# Designing a nanobody against a Geodermatophilaceae DUF2771 protein

This site on a DUF2771 domain-containing protein from Geodermatophilaceae poses a problem of mixed chemistry. Hydrophobic side chains on its strands and loops lie among acidic residues, an arginine and exposed backbone groups. A binder has to cover the greasy parts while giving partners to the polar groups it takes out of water.

Target sequence (possibly one domain of the protein): MSAVALLALLAGCGEDEPDAPPSVQVTVGPQDVEVQPTQYCLGGDGERYSITPPIIEVSPDSPITLTVPETVAEQGWGVQVFDDQLVEVIGEVDVESGETSFDVNSSDVVPAAFYLVVVEDKGTDCGEFSGAWPVGFIRAG

Starting nanobody (VHH): DVQLQASGGGSVQAGGSLRLSCVASQNVYDFYIIGWYRQVPGSQRERVALILGGVPMYAGSVEGRFTISRDNAKNSIYLQMNNLKPEDSAVYYCRAIGRGDYWGQGTQVTVSS

Structure prediction before any mutation:
């Protein structure tokens, strides 16, 4: 049992070895969705992923809480707001450096269907390449 | 500041093909959205094809006929347009989105019946 506990500590170190990009947490009322990035600078390598953004149904006048890992917060990040066709940039917010969360109220976005894209600031080991976490929303009636 | 130069437009008969090119002043790999949009005079710009991270997305009206691609070594994105229809006639714009949002000047595509 004690030797297995020591192996568990080594397994803990091994668990830190899987190089996976961080997720963004999206919270809307009882919903709590882990959003994977479509791209991320992982260890100096700009990686792109074949992930279709999730679509979340939200109530009118509900806060959408975007929570990022501390590493993303320290790098800096913002939120870009698009229509549901990714044509019009409706809004953009730079989140204060070090802040791990930001709220967007579902009533503050004019179209009933839209995207929020969490975007990491440039300046990582991948130059201008930045992590991005798009997520779609439908405001139900 | 990023500059985008679109080219490859022209006149073609229905059923024909064209290939649009867009050259960027910096690496197109850096942007989380790169793609092609089009506009007919008097209408809003519409999405044609874009790459979101690693996923190409197409307007339903062009799916199966158009193919978007990129060549990072040449800082370029392309739109291969096959089986063109008169309804595809428009000014085509390339666009790159990261922390900034950049548009090219556009290139005219005219498809005659």
């Amino acid at each position: 049992m004690s030797a297995v506990a020591l192996l568990a500590l080594l397994a803990g170190c091994g668990e830190d070895e899987p190089d996976a990009p961080p997720s963004v947490q999206v919270t809307v009322g009882p919903q709590d969705v882990e959003v994977q990035p479509t791209q991320y600078c992982l260890g100096g390598d700009g990686e792109r992923y074949s992930i279709t953004p999730p679509i979340i149904e939200v109530s009118p006048d509900s806060p959408i809480t975007l929570t990022v890992p501390e590493t993303v917060a320290e790098q800096g990040w913002g939120v870009q707001v698009f229509d549901d066709q990714l044509v019009e940039v409706i809004g953009e917010v730079d989140v204060e450096s070090g802040e791990t969360s930001f709220d967007v109220n579902s009533s503050d976005v004019v179209p009933a269907a839209f995207y929020l894209v969490v975007v990491e600031d440039k300046g990582t080991d991948c130059g201008e390449f930045s992590g991005a976490w798009p997520v779609g929303f439908i405001r139900a009636g | 500041d990023v500059q985008l130069q679109a080219s490859g437009g022209g006149s073609v008969q229905a059923g024909g093909s064209l290939r649009l090119s867009c050259v960027a002043s910096q690496n197109v790999y850096d942007f989380y959205i790169i793609g092609w949009y089009r506009q007919v005079p008097g209408s809003q710009r519409e999405r044609v094809a874009l790459i979101l991270g690693g996923v190409p997305m197409y307007a339903g009206s062009v799916e199966g006929r158009f193919t978007i691609s990129r060549d990072n070594a040449k800082n370029s994105i392309y739109l291969q347009m096959n089986n063109l229809k008169p309804e595809d006639s428009a000014v085509y714009y390339c666009r790159a989105i990261g922390r900034g949002d950049y548009w090219g000047q556009g290139t005219q595509v005219t498809v005659s019946s």

All structures and changes in binding here are computed, not measured. Residues are numbered sequentially along each chain, without an antibody numbering scheme. Each variant is compared with the reference, meaning the best design so far.

## 1. D101E

Where D101E is made, the binder's predicted affinity is essentially preserved. This CDR3 position only grazes target V89, with either acid. Binder Y29, F31 and G53 lose hydrogen bonds to target G46 and R48 at little apparent cost. The starting design remains the reference.

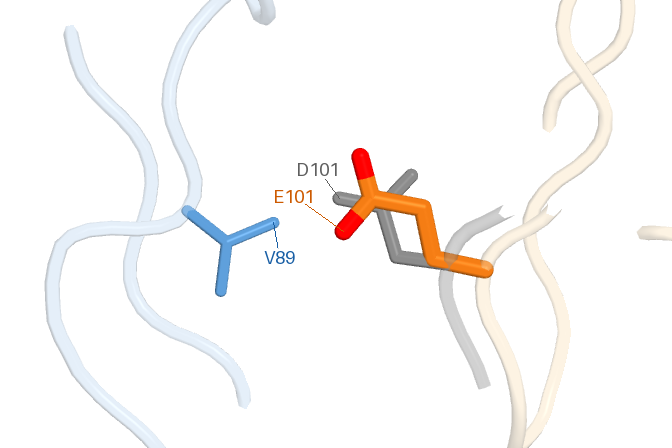
D101E near target V89, with the old side chain in gray, the new one in orange and target residues in blue. Dashes in these pictures mark polar contacts in a single prediction; the text counts only contacts that most of the models share.

## 2. F31D

F31D in the binder is expected to lower affinity for the target sharply. F31, in CDR1, hydrogen-bonds to target R48 through its backbone, and the aspartate variant yields no reliable complex. The ring may support the loop's shape, or another acid beside binder D30 may be unwelcome near target E128. The mutation is dropped.

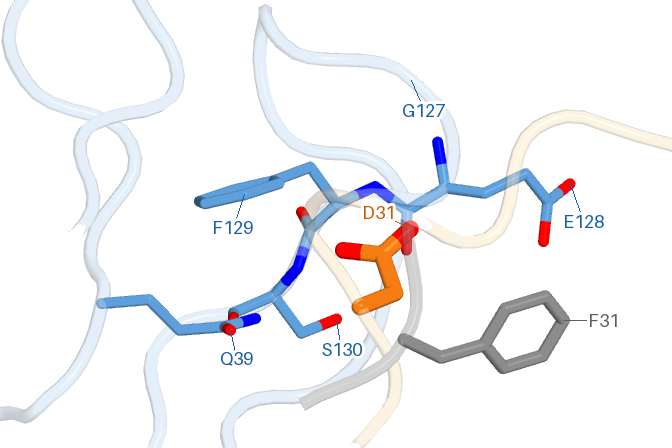
F31D laid onto the earlier design's pose, with target Q39, E128 and F129.

## 3. G53F

G53F is worth a look, because it severely impairs predicted binding. G53 lies in CDR2, where its backbone hydrogen-bonds to target R48. With phenylalanine, the binder cannot be placed with confidence, perhaps because this close approach leaves no room for a ring. Glycine stays.

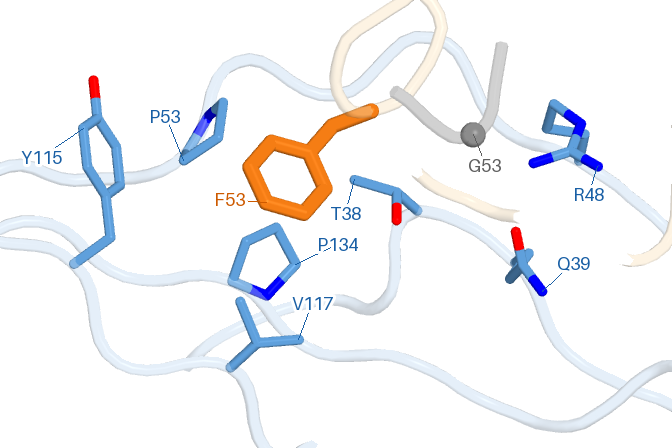
G53F with target T38, R48, P53 and P134.

## 4. G53E

The model suggests that G53E leaves affinity far lower than before. Glutamate could in principle pair with target R48, which the glycine backbone contacts, but no dependable pose emerges. A complementary charge evidently does not make a side chain acceptable here, and the reference is unchanged.

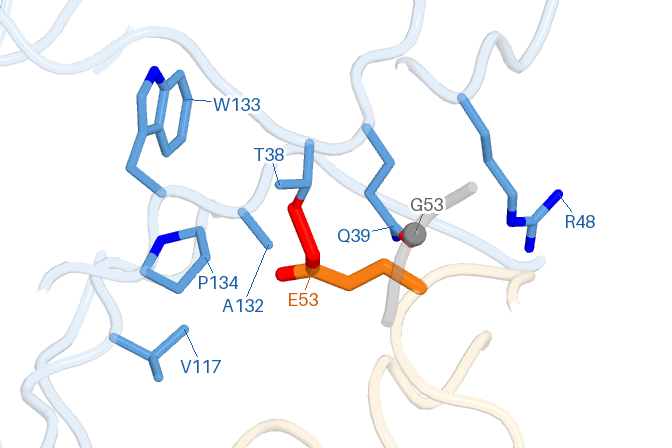
G53E with target T38, Q39, R48 and P134.

## 5. I33V

I33V likely makes a looser binder than the reference, as modelled. I33, in CDR1, packs against target L86, which the shorter valine hardly reaches. Binder Y37 and L52 pick up contact with L86, but CDR2 loses its backbone hydrogen bonds to target R48 and Y49. Shortening this side chain may disturb how the binder sits, and valine is not kept.

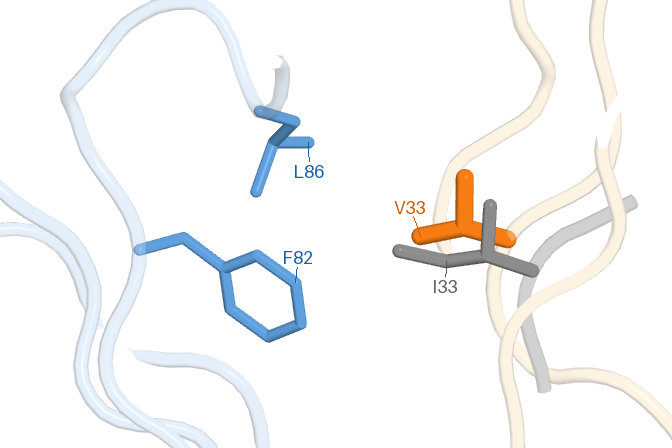
I33V with target F82 and L86.

## 6. Y32F

Where Y32F is made, predicted affinity falls steeply. Y32, in CDR1, lies against target Q39, Q80, F82, V117, V119 and A132 and hydrogen-bonds to Q80. Phenylalanine loses that bond and the packing on Q39, V119 and A132, while reaching target F129. The hydroxyl probably holds the ring in place on this partly polar surface, so tyrosine stays.

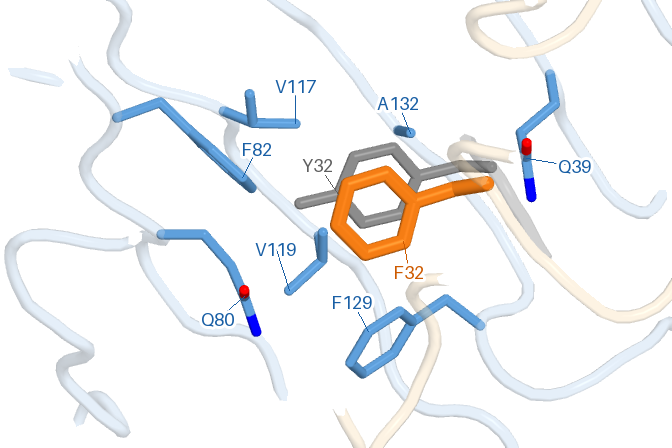
Y32F with target Q39, Q80, F82, V117, V119 and F129.

## 7. Y32W

Y32W is expected to lower affinity for the target. Tryptophan retains a hydrogen bond to target Q80 and packs on Q39, V119 and A132, but gives up tyrosine's contacts with F82 and V117. Its smaller penalty than phenylalanine's is consistent with the hydrogen bond mattering, while its larger ring seems a poorer fit. It is set aside.

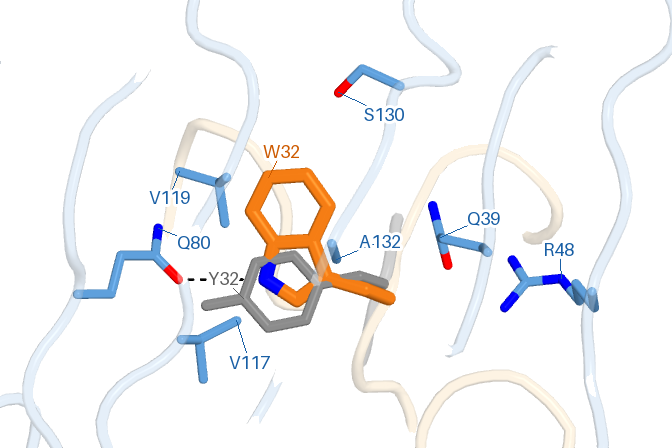
Y32W with target Q39, Q80, V117, V119 and A132.

## 8. G53L

G53L deserves a look, because it greatly weakens computed binding. Leucine is neither aromatic nor charged, yet it too leaves no trustworthy complex in which to find the bond to target R48. This points to a need for glycine's small size or backbone freedom, and the reference holds.

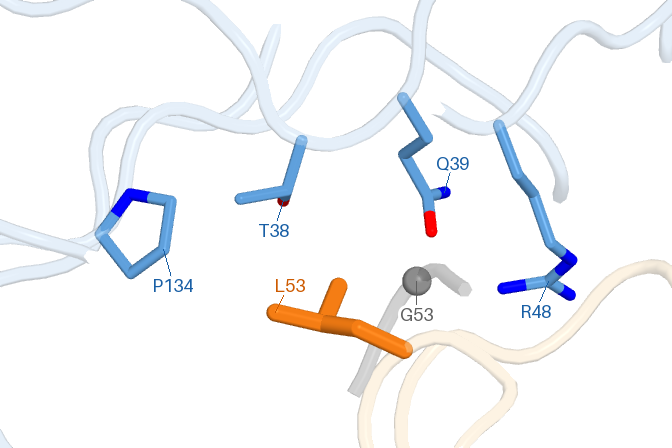
G53L with target T38, Q39, R48 and P134.

## 9. R95K

The model suggests that R95K leaves affinity much lower than before. R95, at the base of CDR3, hydrogen-bonds to the backbone of target L86 and V87. Lysine keeps the V87 bond and adds a salt bridge to target E88, but loses L86. Positive charge alone seems insufficient, plausibly because arginine's broad guanidinium group can span neighboring carbonyls. Arginine is retained.

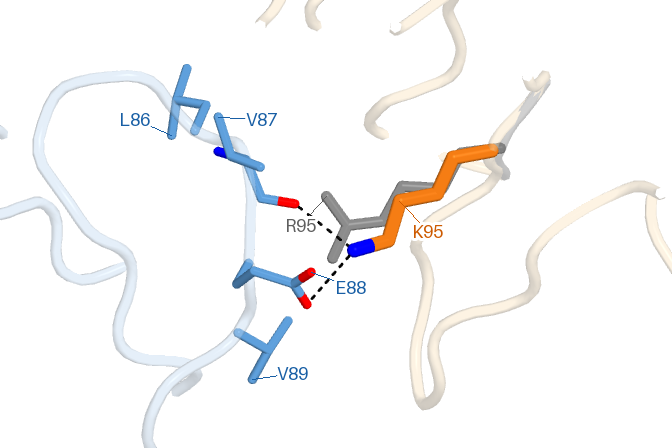
R95K with target L86, V87 and E88.

## 10. I33N

I33N is predicted to give a looser binder than the reference. Asparagine leaves target L86 to hydrogen-bond with Q80 and pack on F82. The whole pose shifts, and binder Y29 loses its hydrogen bonds to target G46 and R48. The new polar contact apparently does not repay the lost hydrophobic fit, so the mutation is discarded.

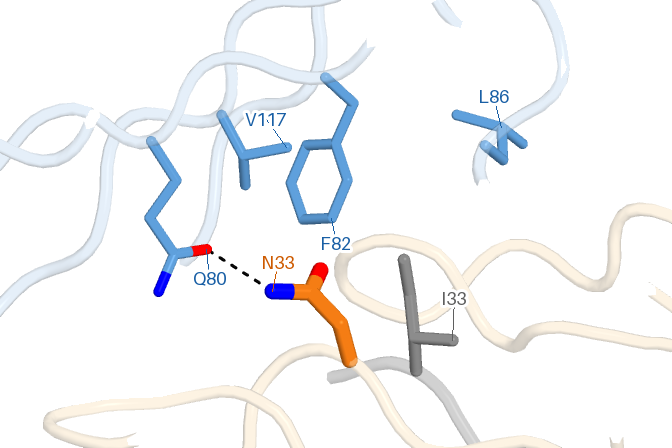
I33N with target Q80, F82 and L86.

## 11. R95E

Where R95E is made, modelled affinity drops a long way. Glutamate cannot donate arginine's hydrogen bonds to the backbone of target L86 and V87, and it only brushes V87 and the like-charged E88. Binder R47 also loses its bond to target Q85. A new salt bridge from binder R99 to target E92 does not rescue the variant, which is dropped.

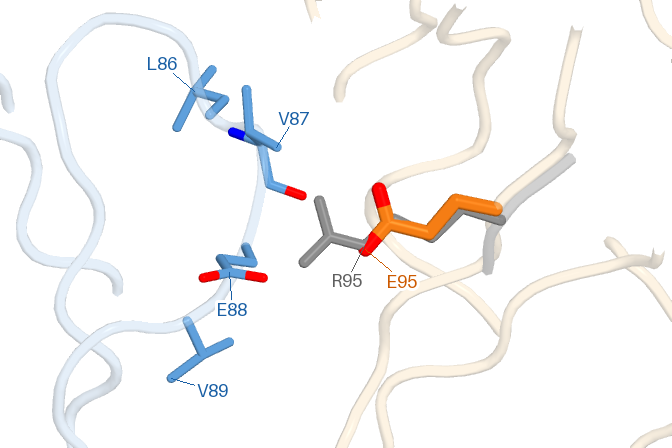
R95E with target L86, V87 and E88.

## 12. G53P

G53P is expected to reduce affinity heavily. Proline is compact, but it restricts the backbone where glycine approaches target R48, and again no credible pose results. Every replacement at this position fares alike, which suggests that CDR2 needs the space or conformation that glycine allows. The reference stands.

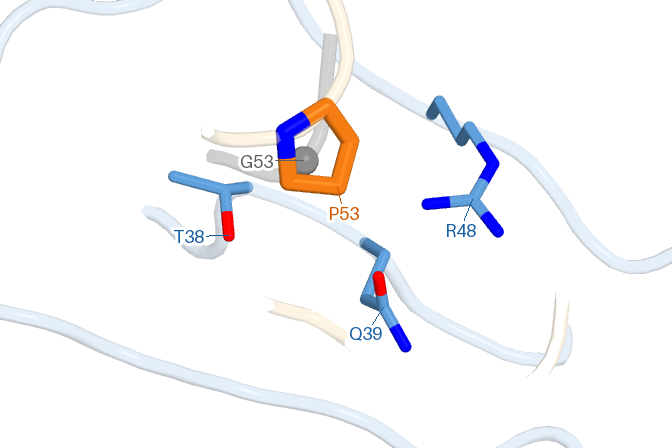
G53P with target T38, Q39 and R48.

## 13. I33L

I33L merits a look, because it improves predicted binding. Leucine packs on target L86 as isoleucine does, and the backbone bond from binder G53 to target R48 disappears. These contacts do not explain the gain. Given the valine and asparagine results, a hydrophobic side chain of this size may suit the site, with leucine's branching fitting better. I33L becomes the reference.

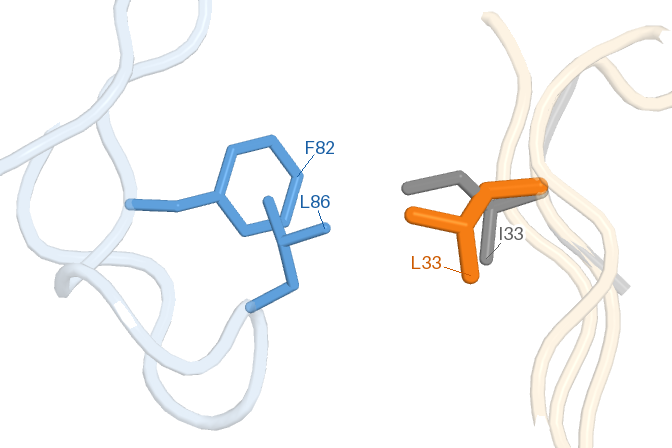
I33L with target F82 and L86.

## 14. V55L

The model suggests that V55L leaves affinity higher than before. In CDR2, V55 packs on target S50 and I51, whereas leucine skims the stretch from Y49 to P53. Binder L33 also loses its packing on target L86. Broader, lighter coverage could help, but the contacts offer no clear explanation. The reference is now I33L/V55L.

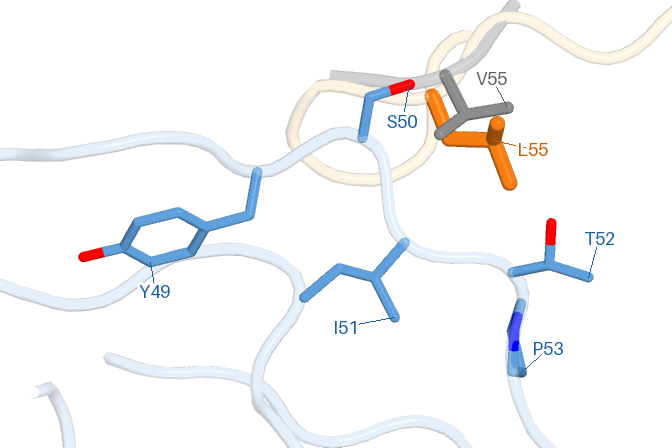
V55L with target Y49, S50, I51, T52 and P53.

## 15. R95W

R95W likely makes a far looser binder than the reference, by prediction. Tryptophan packs on target V87 but makes neither of arginine's bonds to the L86 and V87 backbone. Binder L33 gains packing on target F82 and L86, and binder R45 pairs with target E88. These additions seem unable to replace the hydrogen bonds, and R95 stays.

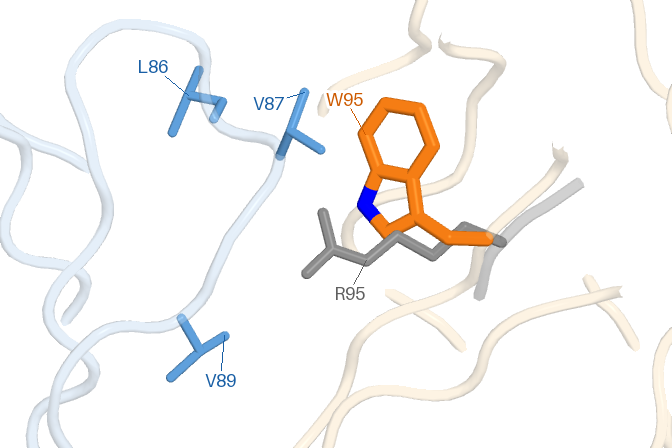
R95W with target L86, V87 and V89.

## 16. G98N

Where G98N is made, predicted affinity climbs. This CDR3 residue hydrogen-bonds to target Q80 through its backbone both before and after. Its neighbor R99 gains a backbone bond to target Q80 and a salt bridge to E92, while binder L33 regains target L86 and binder Y32 loses F82. Asparagine adds no contact of its own, so it may act by shaping the loop. The reference becomes I33L/V55L/G98N.

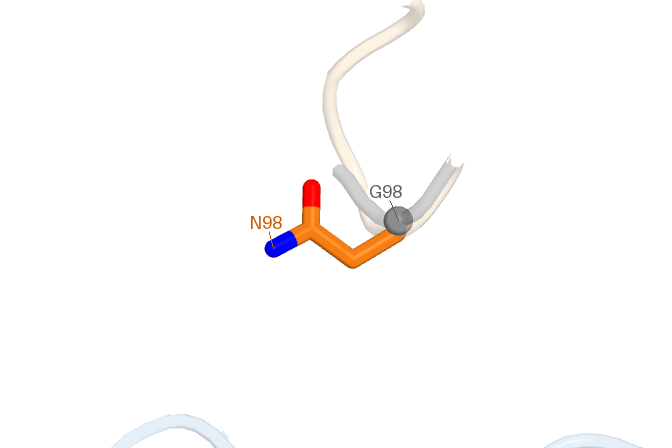
G98N, with no target residue close enough to be drawn.

## 17. R95H

R95H is expected to lower affinity for the target. Histidine keeps the hydrogen bond to the backbone of target V87 but misses L86, and binder R47 loses target Q85. Extra packing by binder Y29, Y32 and Y37 does not appear to compensate. Every substitute for R95 loses the L86 bond, making it a plausible common cause. Arginine remains.

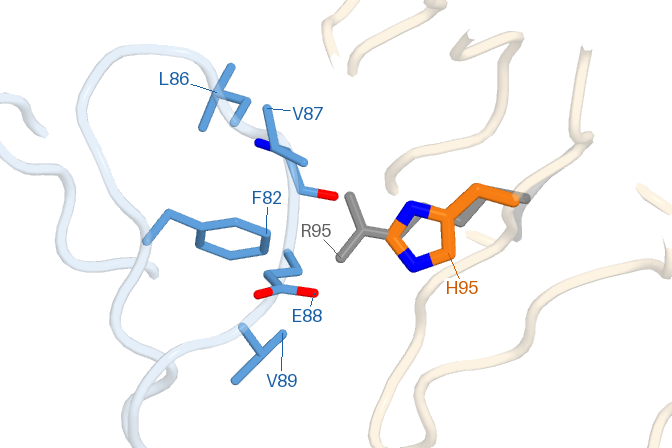
R95H with target F82, L86, V87 and E88.

## 18. R99P

R99P is worth a look, because it hardly moves predicted binding. R99, in CDR3, forms salt bridges with target E92, D94 and D121 and packs on V119. Proline gives these up, but keeps the backbone bond to target Q80 and packs against that residue. The salt bridges may contribute little, or a stiffer loop and a new backbone bond between binder G54 and target T38 may offset their loss. The reference is unchanged.

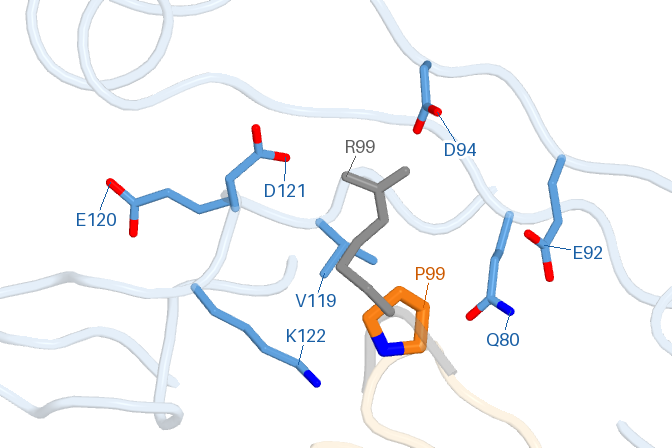
R99P with target Q80, E92, D94, V119 and D121.

## The resulting design

The best design overall is I33L/V55L/G98N. It is predicted to bind far better than the starting nanobody, with a confidently modelled interface.

Final sequence: DVQLQASGGGSVQAGGSLRLSCVASQNVYDFYLIGWYRQVPGSQRERVALILGGLPMYAGSVEGRFTISRDNAKNSIYLQMNNLKPEDSAVYYCRAINRGDYWGQGTQVTVSS

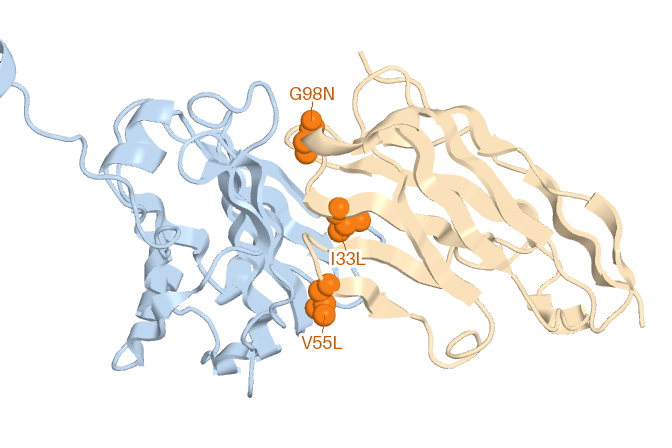
The final complex, with the target in pale blue, the binder in pale orange and side chains that differ from the start as orange spheres.

## What this target wants from a binder

The predictions favor an interface carried by binder Y32 and R95. Position 32 wants tyrosine, whose ring covers the strand surface around target V117 and V119 while it hydrogen-bonds to Q80. Position 95 wants arginine, which reaches the backbone of both target L86 and V87. Even the conservative Y32F and R95K carry large predicted penalties.

Near target R48, the models favor keeping binder G53 and F31. Beside target L86, leucine does best among the residues tried at binder position 33. Leucine at 55 and asparagine at 98 are also favored, though neither gain traces to a strong new side-chain contact. Binder positions 99 and 101 tolerate the substitutions tried.

The predictions argue against replacing G53, putting aspartate at 31, making position 33 shorter or polar, and giving up R95's backbone hydrogen bonds for a salt bridge or hydrophobic bulk.